# Refining a minibinder against a Fusarium NTPase-associated protein

The target was a NACHT-NTPase and P-loop NTPases N-terminal domain-containing protein from the Fusarium solani species complex, possibly represented here by a single domain. Its site was a mostly helical surface mixing nonpolar side chains with lysines.

Target sequence: MGDPLSVAANAIGIISFGIRVCKGLIDYSEAIRGRHQDVDDGINEVQSLLAVFESLDRTITRLETESPENAKSLLKHLRPAEGKLQCLEKVLAEVGVPIDAPNSAKGKMKEAYRAAIYPMKKSKLDGARQNIQSLLGILTLALQTVNLPMP

Starting binder, 65 residues in three helices: SPPPLSPAERRRLAREFARRFRRFVEEQFRNARQDERRIDRFLDRMLREIDRHGLDVDDVLAEIL

Here is the predicted structure of the unmutated complex.
């Protein structure tokens, strides 16, 4: 159904999911970078992806009423990205633990847990970086497409 | 009341807790998803036991690192 409210709601859902996954990956990587410096490049990549999702969030808000055709086009680009985001969320679930109180005794132990499990899951994290690059390409093109002037 | 832990006893207990922590991490490595509730329960239990022995969590962290 091409209803404008449904298109916007679906797009916002995917964008919100992307933001949550990116923030989770950043939180995990920041928690372990003191012990595993090799995550620094990955943090930069995820930060770039987060910035793209934040731009998409502003763009869908504008397109919702100004250009329903461009909102539909954006959703069409976002749908393939959803599968790749689900893969990233799976990787995050394998390595991540929420840290609600990082200075507490429990928070310190959770940080130690995250750092201890990293070497065991590194190959999956390396694969996730390829997925992040694919998402950057897809979503940057989507932004460029919907920001082009309409004839 | 029991006397305070000696430095040797403190180190021995910290190593025991560190071994327990590492075994738990190894068990979680085999799981496809991290079970947040199981991790929370394990850490809560271990922290209670650390506290009961009068051991500082930082002593255990030093043995894990």
């Amino acid at each position: 159904m091409g209803d404008p409210l449904s298109v916007a709601a679906n797009a916002i859902g995917i964008i919100s999911f992307g933001i949550r996954v990116c923030k989770g990956l950043i939180d995990y990587s920041e928690a372990i970078r003191g012990r595993h410096q090799d995550v620094d490049d990955g943090i930069n990549e995820v930060q770039s992806l987060l910035a793209v999702f934040e731009s998409l969030d502003r763009t869908i808000t504008r397109l919702e009423t100004e250009s329903p055709e461009n909102a539909k086009s954006l959703l069409k680009h976002l749908r393939p990205a959803e599968g790749k985001l689900q893969c990233l969320e799976k990787v995050l679930a394998e390595v991540g633990v929420p840290i609600d109180a990082p200075n507490s005794a429990k928070g310190k132990m959770k940080e130690a847990y995250r750092a201890a499990i990293y070497p065991m899951k590194k190959s999956k994290l390396d694969g996730a970086r390829q997925n992040i690059q694919s998402l950057l390409g897809i979503l940057t093109l989507a932004l460029q497409t919907v920001n082009l002037p309409m004839p | 009341s029991p006397p305070p832990l000696s430095p040797a006893e403190r180190r021995r207990l910290a190593r025991e807790f560190a071994r327990r922590f590492r075994r738990f991490v190894e068990e979680q490595f085999r799981n496809a998803r991290q079970d947040e509730r199981r991790i929370d329960r394990f850490l809560d239990r271990m922290l209670r036991e650390i506290d009961r022995h009068g051991l500082d969590v930082d002593d255990v962290l030093a043995e894990i690192l």

All structures and outcomes described here were predicted by a model, and none was measured. Each mutant was made from the working design, the best so far, and compared with it.

## 1. E27D/L65W

Binder E27, on helix 1, had no steady target partner, while the terminal L65 rested against target R35. Scored against the target, the mutant showed essentially no change in predicted affinity.

D27 stayed out of contact, and W65 extended to target A112, A115 and A116. Covering more surface was apparently not enough, and the starting design was retained.

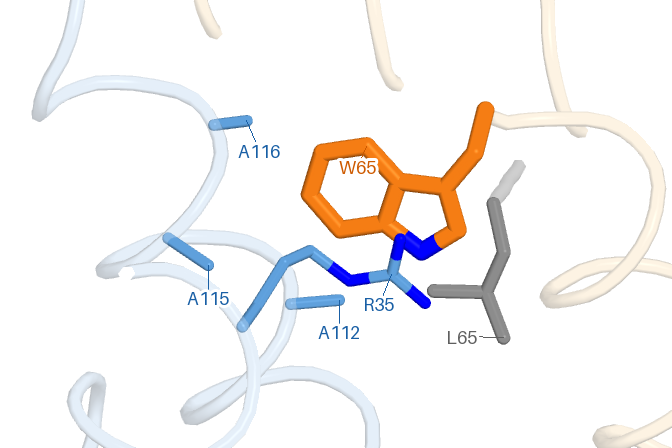
L65W beside target R35, A112, A115 and A116, with the old side chain gray, the new one orange and target residues blue. Here and below, any dashes link polar atoms that lie close in one sampled model; the description keeps to bonds found in a majority of the models.

## 2. F24W/E36Y/L65W

Binder F24 lay against target Y113, E36 on helix 2 against target P98, and L65 against target R35. With these mutations, binding was expected to increase, and the mutant became the working design.

W24 still met Y113, and W65 again reached the alanines. Y36 covered target G96, V97 and P98 and hydrogen-bonded to the backbone of A93 and G96. A ring bearing a hydroxyl plausibly suited this loop, although its contribution was not isolated.

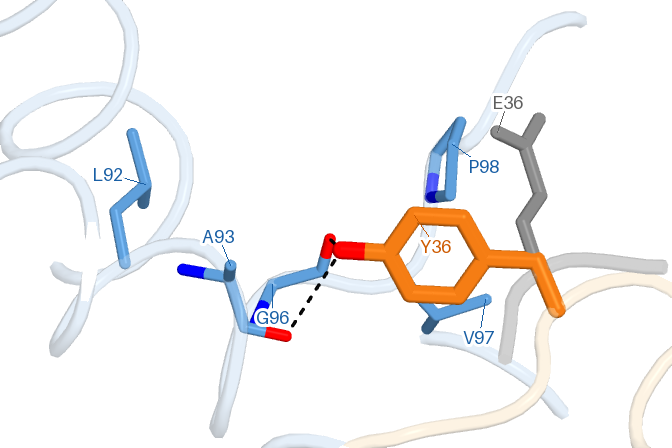
E36Y beside target A93, G96, V97 and P98.

## 3. F29Y/D40F/L47I

Binder F29 touched target M120 and K121. On helix 2, D40 formed salt bridges with target K106 and K110, and L47 met target A105 and K106. The mutations likely made a looser binder and were dropped.

Y29 kept only M120, I47 added target M109, and F40 lay against target V97 and K110. The added nonpolar contact probably could not repay the lost salt bridges.

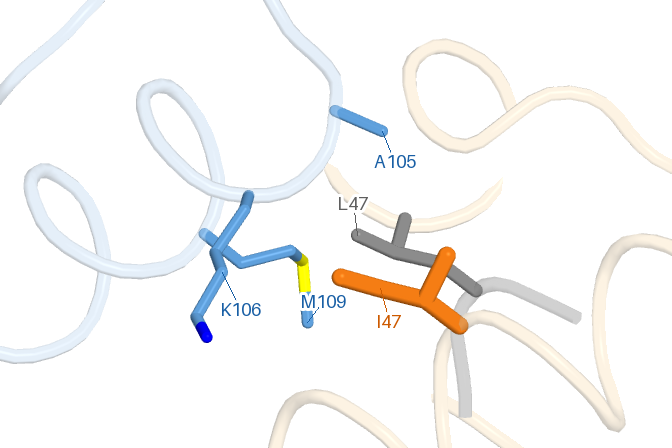
L47I beside target A105, K106 and M109.

## 4. F21W/D58F

Binder F21 sat among target M109, A112 and Y113, while D58 on helix 3 paired with target K108. Where these mutations were made, predicted affinity slipped, so neither was kept.

W21 traded M109 for target A116, and F58 touched K108 without a salt bridge. Other binder residues also lost contacts, suggesting that extra bulk, lost charge pairing or both disturbed the fit.

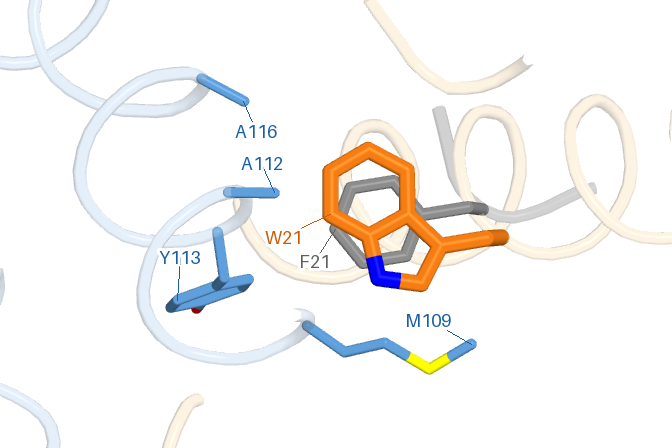
F21W beside target M109, A112, Y113 and A116.

## 5. F29H/Q34A

Binder F29 contacted target M120 and K121, and the loop residue Q34 touched target E94 and hydrogen-bonded to target Y113. The mutant showed a computed gain in affinity and was carried forward.

H29 kept M120, and both it and binder N31 made backbone hydrogen bonds to K121. A34 retained only E94. Smaller side chains may have let this stretch of backbone settle against the lysine.

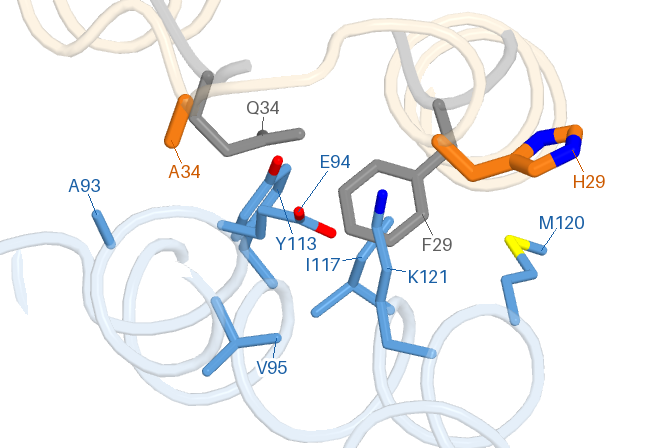
F29H/Q34A beside target E94, Y113, M120 and K121.

## 6. A32M/R33E/I39T

In the binder's loop, A32 grazed target E94, and R33 grazed target E89, A93 and E94. Binder I39 pressed against target V97 and Y113. Binding was expected to decrease sharply, and the working design stood.

The mutant could not be placed reliably on the target, leaving its contacts unknown. Threonine may have weakened a hydrophobic contact, and E33 may have been repelled by the target's glutamates.

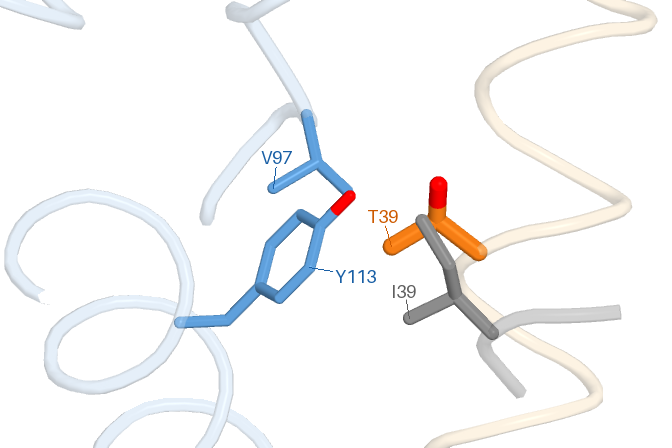
I39T beside target V97 and Y113.

## 7. A32G/L61Q

Binder A32 brushed target E94, while L61 on helix 3 lay against target K108 and M109. The mutant was predicted to be neither tighter nor looser and was set aside.

G32 remained marginal. Q61 hydrogen-bonded to the backbone of K108, perhaps offsetting the loss of leucine's nonpolar contacts.

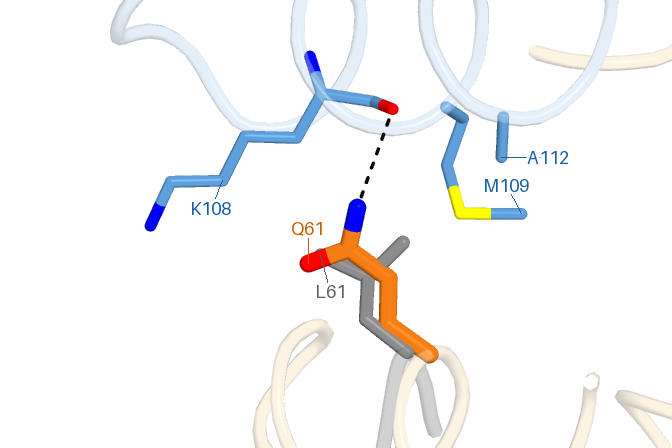
L61Q beside target K108, M109 and A112.

## 8. Q28E/L47Q

Binder Q28 leaned on target Y113, and L47 on target A105 and K106. With both replaced, modelled affinity fell, and the pair was discarded.

E28 had no lasting contact, and Q47 only skimmed the surface. Both replacements favor water more than the originals, which may explain their withdrawal.

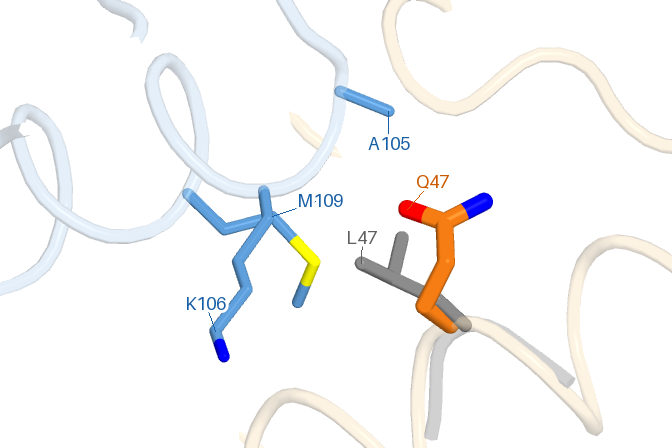
L47Q beside target A105, K106 and M109.

## 9. A32G/L43I

Binder A32 scarcely reached target E94, whereas L43 on helix 2 nestled against target K106, M109 and K110. The calculation gave no appreciable change in affinity, leaving the working design in place.

G32 grazed target K121, and I43 kept leucine's partners. The site appeared to tolerate a differently branched side chain of the same size.

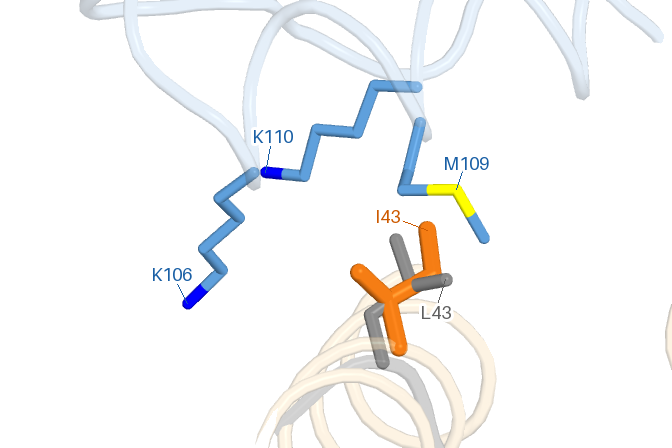
L43I beside target K106, M109 and K110.

## 10. D40L/D44S/V57S

Binder D40 formed salt bridges with target K106 and K110, and D44 with K106. V57 on helix 3 touched target A105 and M109. Binding was expected to drop steeply, and the mutant was rejected.

No dependable model of the complex emerged. Removing both carboxylates and a nonpolar contact probably undermined helices 2 and 3 together, though the effects could not be separated.

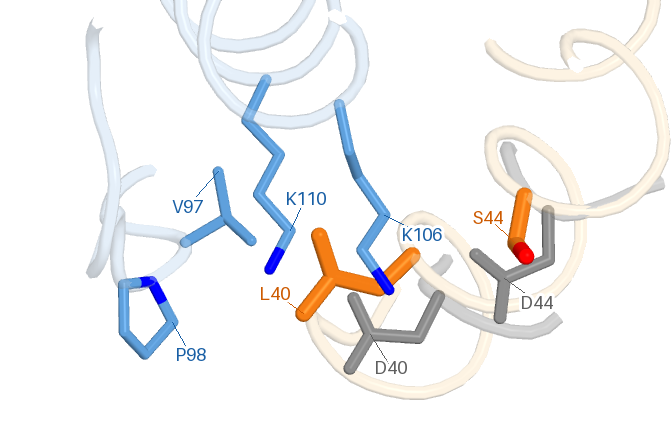
D40L/D44S laid onto the earlier design's pose, beside target V97, P98, K106 and K110.

## 11. L43M/D58E

Binder L43 contacted target K106, M109 and K110, and D58 paired with target K108. The mutations left predicted binding about as tight as before and were not adopted.

M43 exchanged K110 for target Y113, and E58 preserved the salt bridge. Chemical character seemed to matter more here than exact shape.

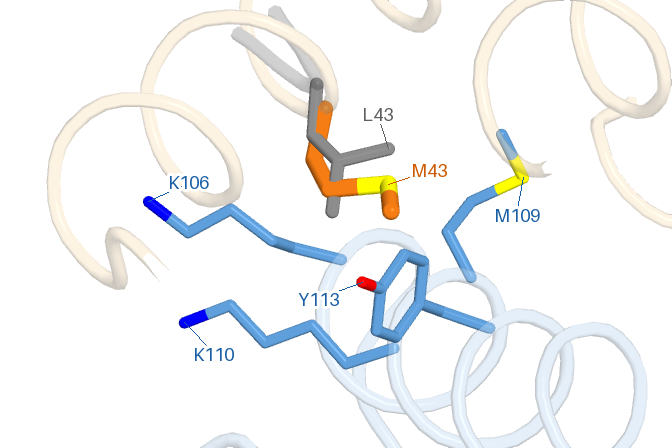
L43M beside target K106, M109, K110 and Y113.

## 12. Q28M/R33P

Binder Q28 rested on target Y113, while R33 lightly touched target E89, A93 and E94. Where these mutations were made, predicted affinity climbed, and both entered the working design.

M28 only grazed Y113, and P33 had no steady partner, so their own contacts did not explain the gain. Proline may have stiffened the loop, and nearby, binder V25 and H29 picked up target M120 and I117, respectively.

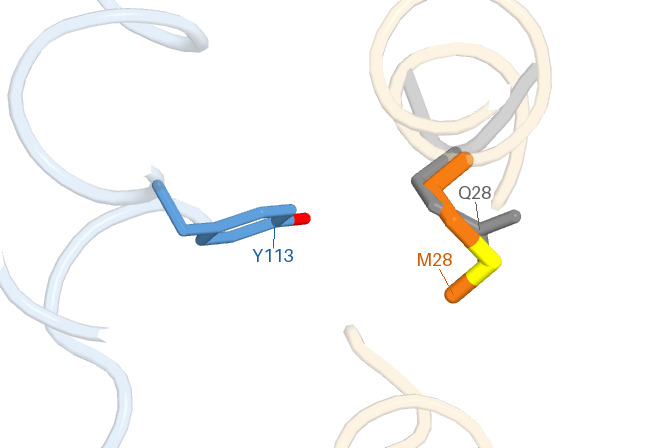
Q28M beside target Y113.

## 13. E16D/I50M

Neither binder E16 on helix 1 nor I50 on helix 2 consistently touched the target. Computed affinity was essentially unchanged, and the working design stayed.

D16 and M50 also remained out of contact, probably explaining why these conservative mutations mattered little.

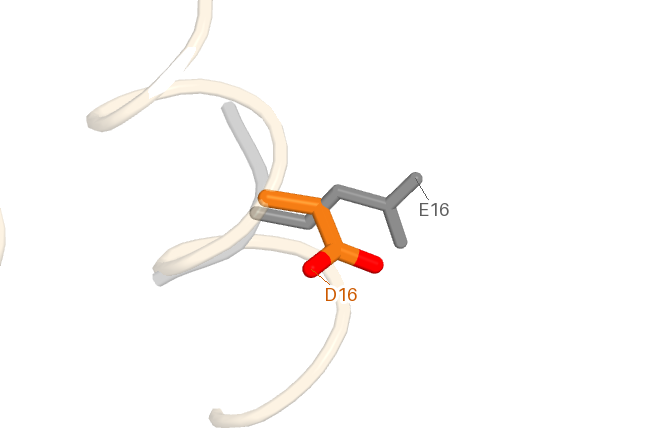
E16D, with no target residue near enough to be drawn.

## 14. W24F/L43I/L55V

Binder W24 lay on target Y113 and L43 on target M109 and K110, while the loop residue L55 had no regular partner. Binding was expected to decrease, so the set was dropped.

F24 kept Y113, I43 added target K106, and V55 stayed clear, but binder V57 lost target M109. Because L43I had been tolerated earlier, an indirect effect of L55V on helix 3 was plausible, though unproven.

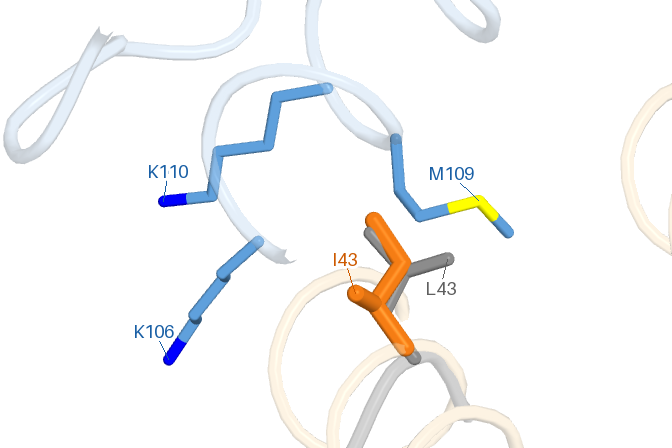
L43I beside target K106, M109 and K110.

## 15. W24F/E26V/R37A

Binder W24 touched target Y113, E26 touched target M120, and R37 on helix 2 made no lasting contact. The mutations likely made a tighter binder and were carried forward.

F24 and V26 kept those partners, and A37 stayed clear. Binder H29 gained a side-chain hydrogen bond to target K121, but both this bond and W24F had also appeared in mutant 14. Nonpolar valine beside methionine was therefore a likelier explanation, although R37A could have contributed.

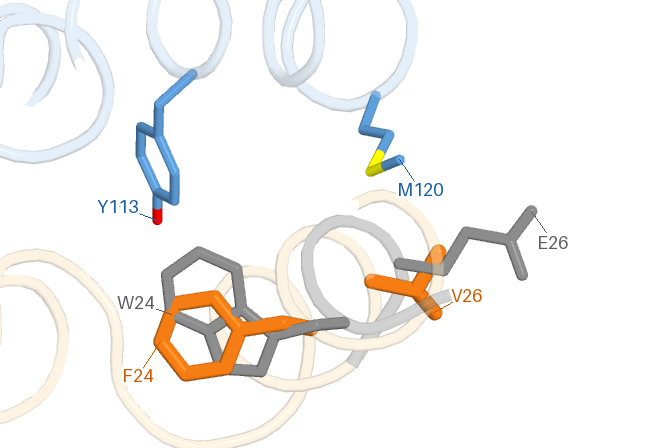
W24F/E26V beside target Y113 and M120.

## 16. I39W/V57F

Binder I39 fitted against target V97 and Y113, and V57 against target A105 and M109. With both enlarged, predicted affinity plunged, and neither mutation was kept.

The model found no trustworthy binding arrangement. One or both rings probably overfilled spaces suited to compact side chains.

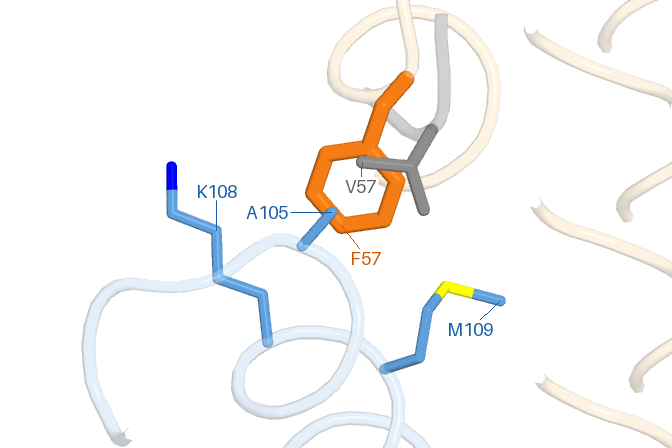
V57F beside target A105, K108 and M109.

## What the target wants from a binder

The best design was mutant 15, predicted to bind far better than the start, with a confidently modelled interface. It carried E26V/Q28M/F29H/R33P/Q34A/E36Y/R37A/L65W.

Final sequence: SPPPLSPAERRRLAREFARRFRRFVVEMHRNAPADYARIDRFLDRMLREIDRHGLDVDDVLAEIW

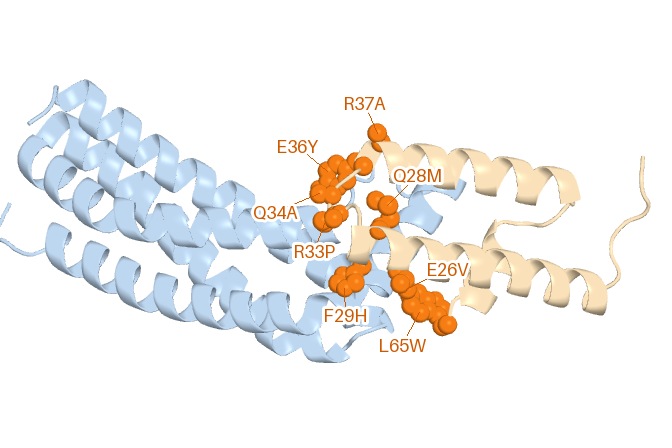
The final complex, with the target pale blue, the binder pale orange and side chains that differ from the start as orange spheres.

The predictions favored a hydrophobic center around target M109 and Y113, supplied by binder F21, F24, V25, I39, L43 and V57 and flanked by L47. Position 24 accepted either phenylalanine or tryptophan, and position 43 tolerated isoleucine or methionine. Beside this center, they favored acidic residues at binder positions 40, 44 and 58, paired with target K106, K110 and K108.

At the edges, the favored design placed Y36 against the target loop at V97 and P98, V26 against target M120, and H29 against target K121, with proline and alanine in the binder's adjoining loop.

The predictions disfavored combinations that removed the acidic residues, enlarged binder positions 21, 39 or 57, or made positions 39, 47 or 57 polar. Because the mutations always came in groups, each single-position preference remained an inference.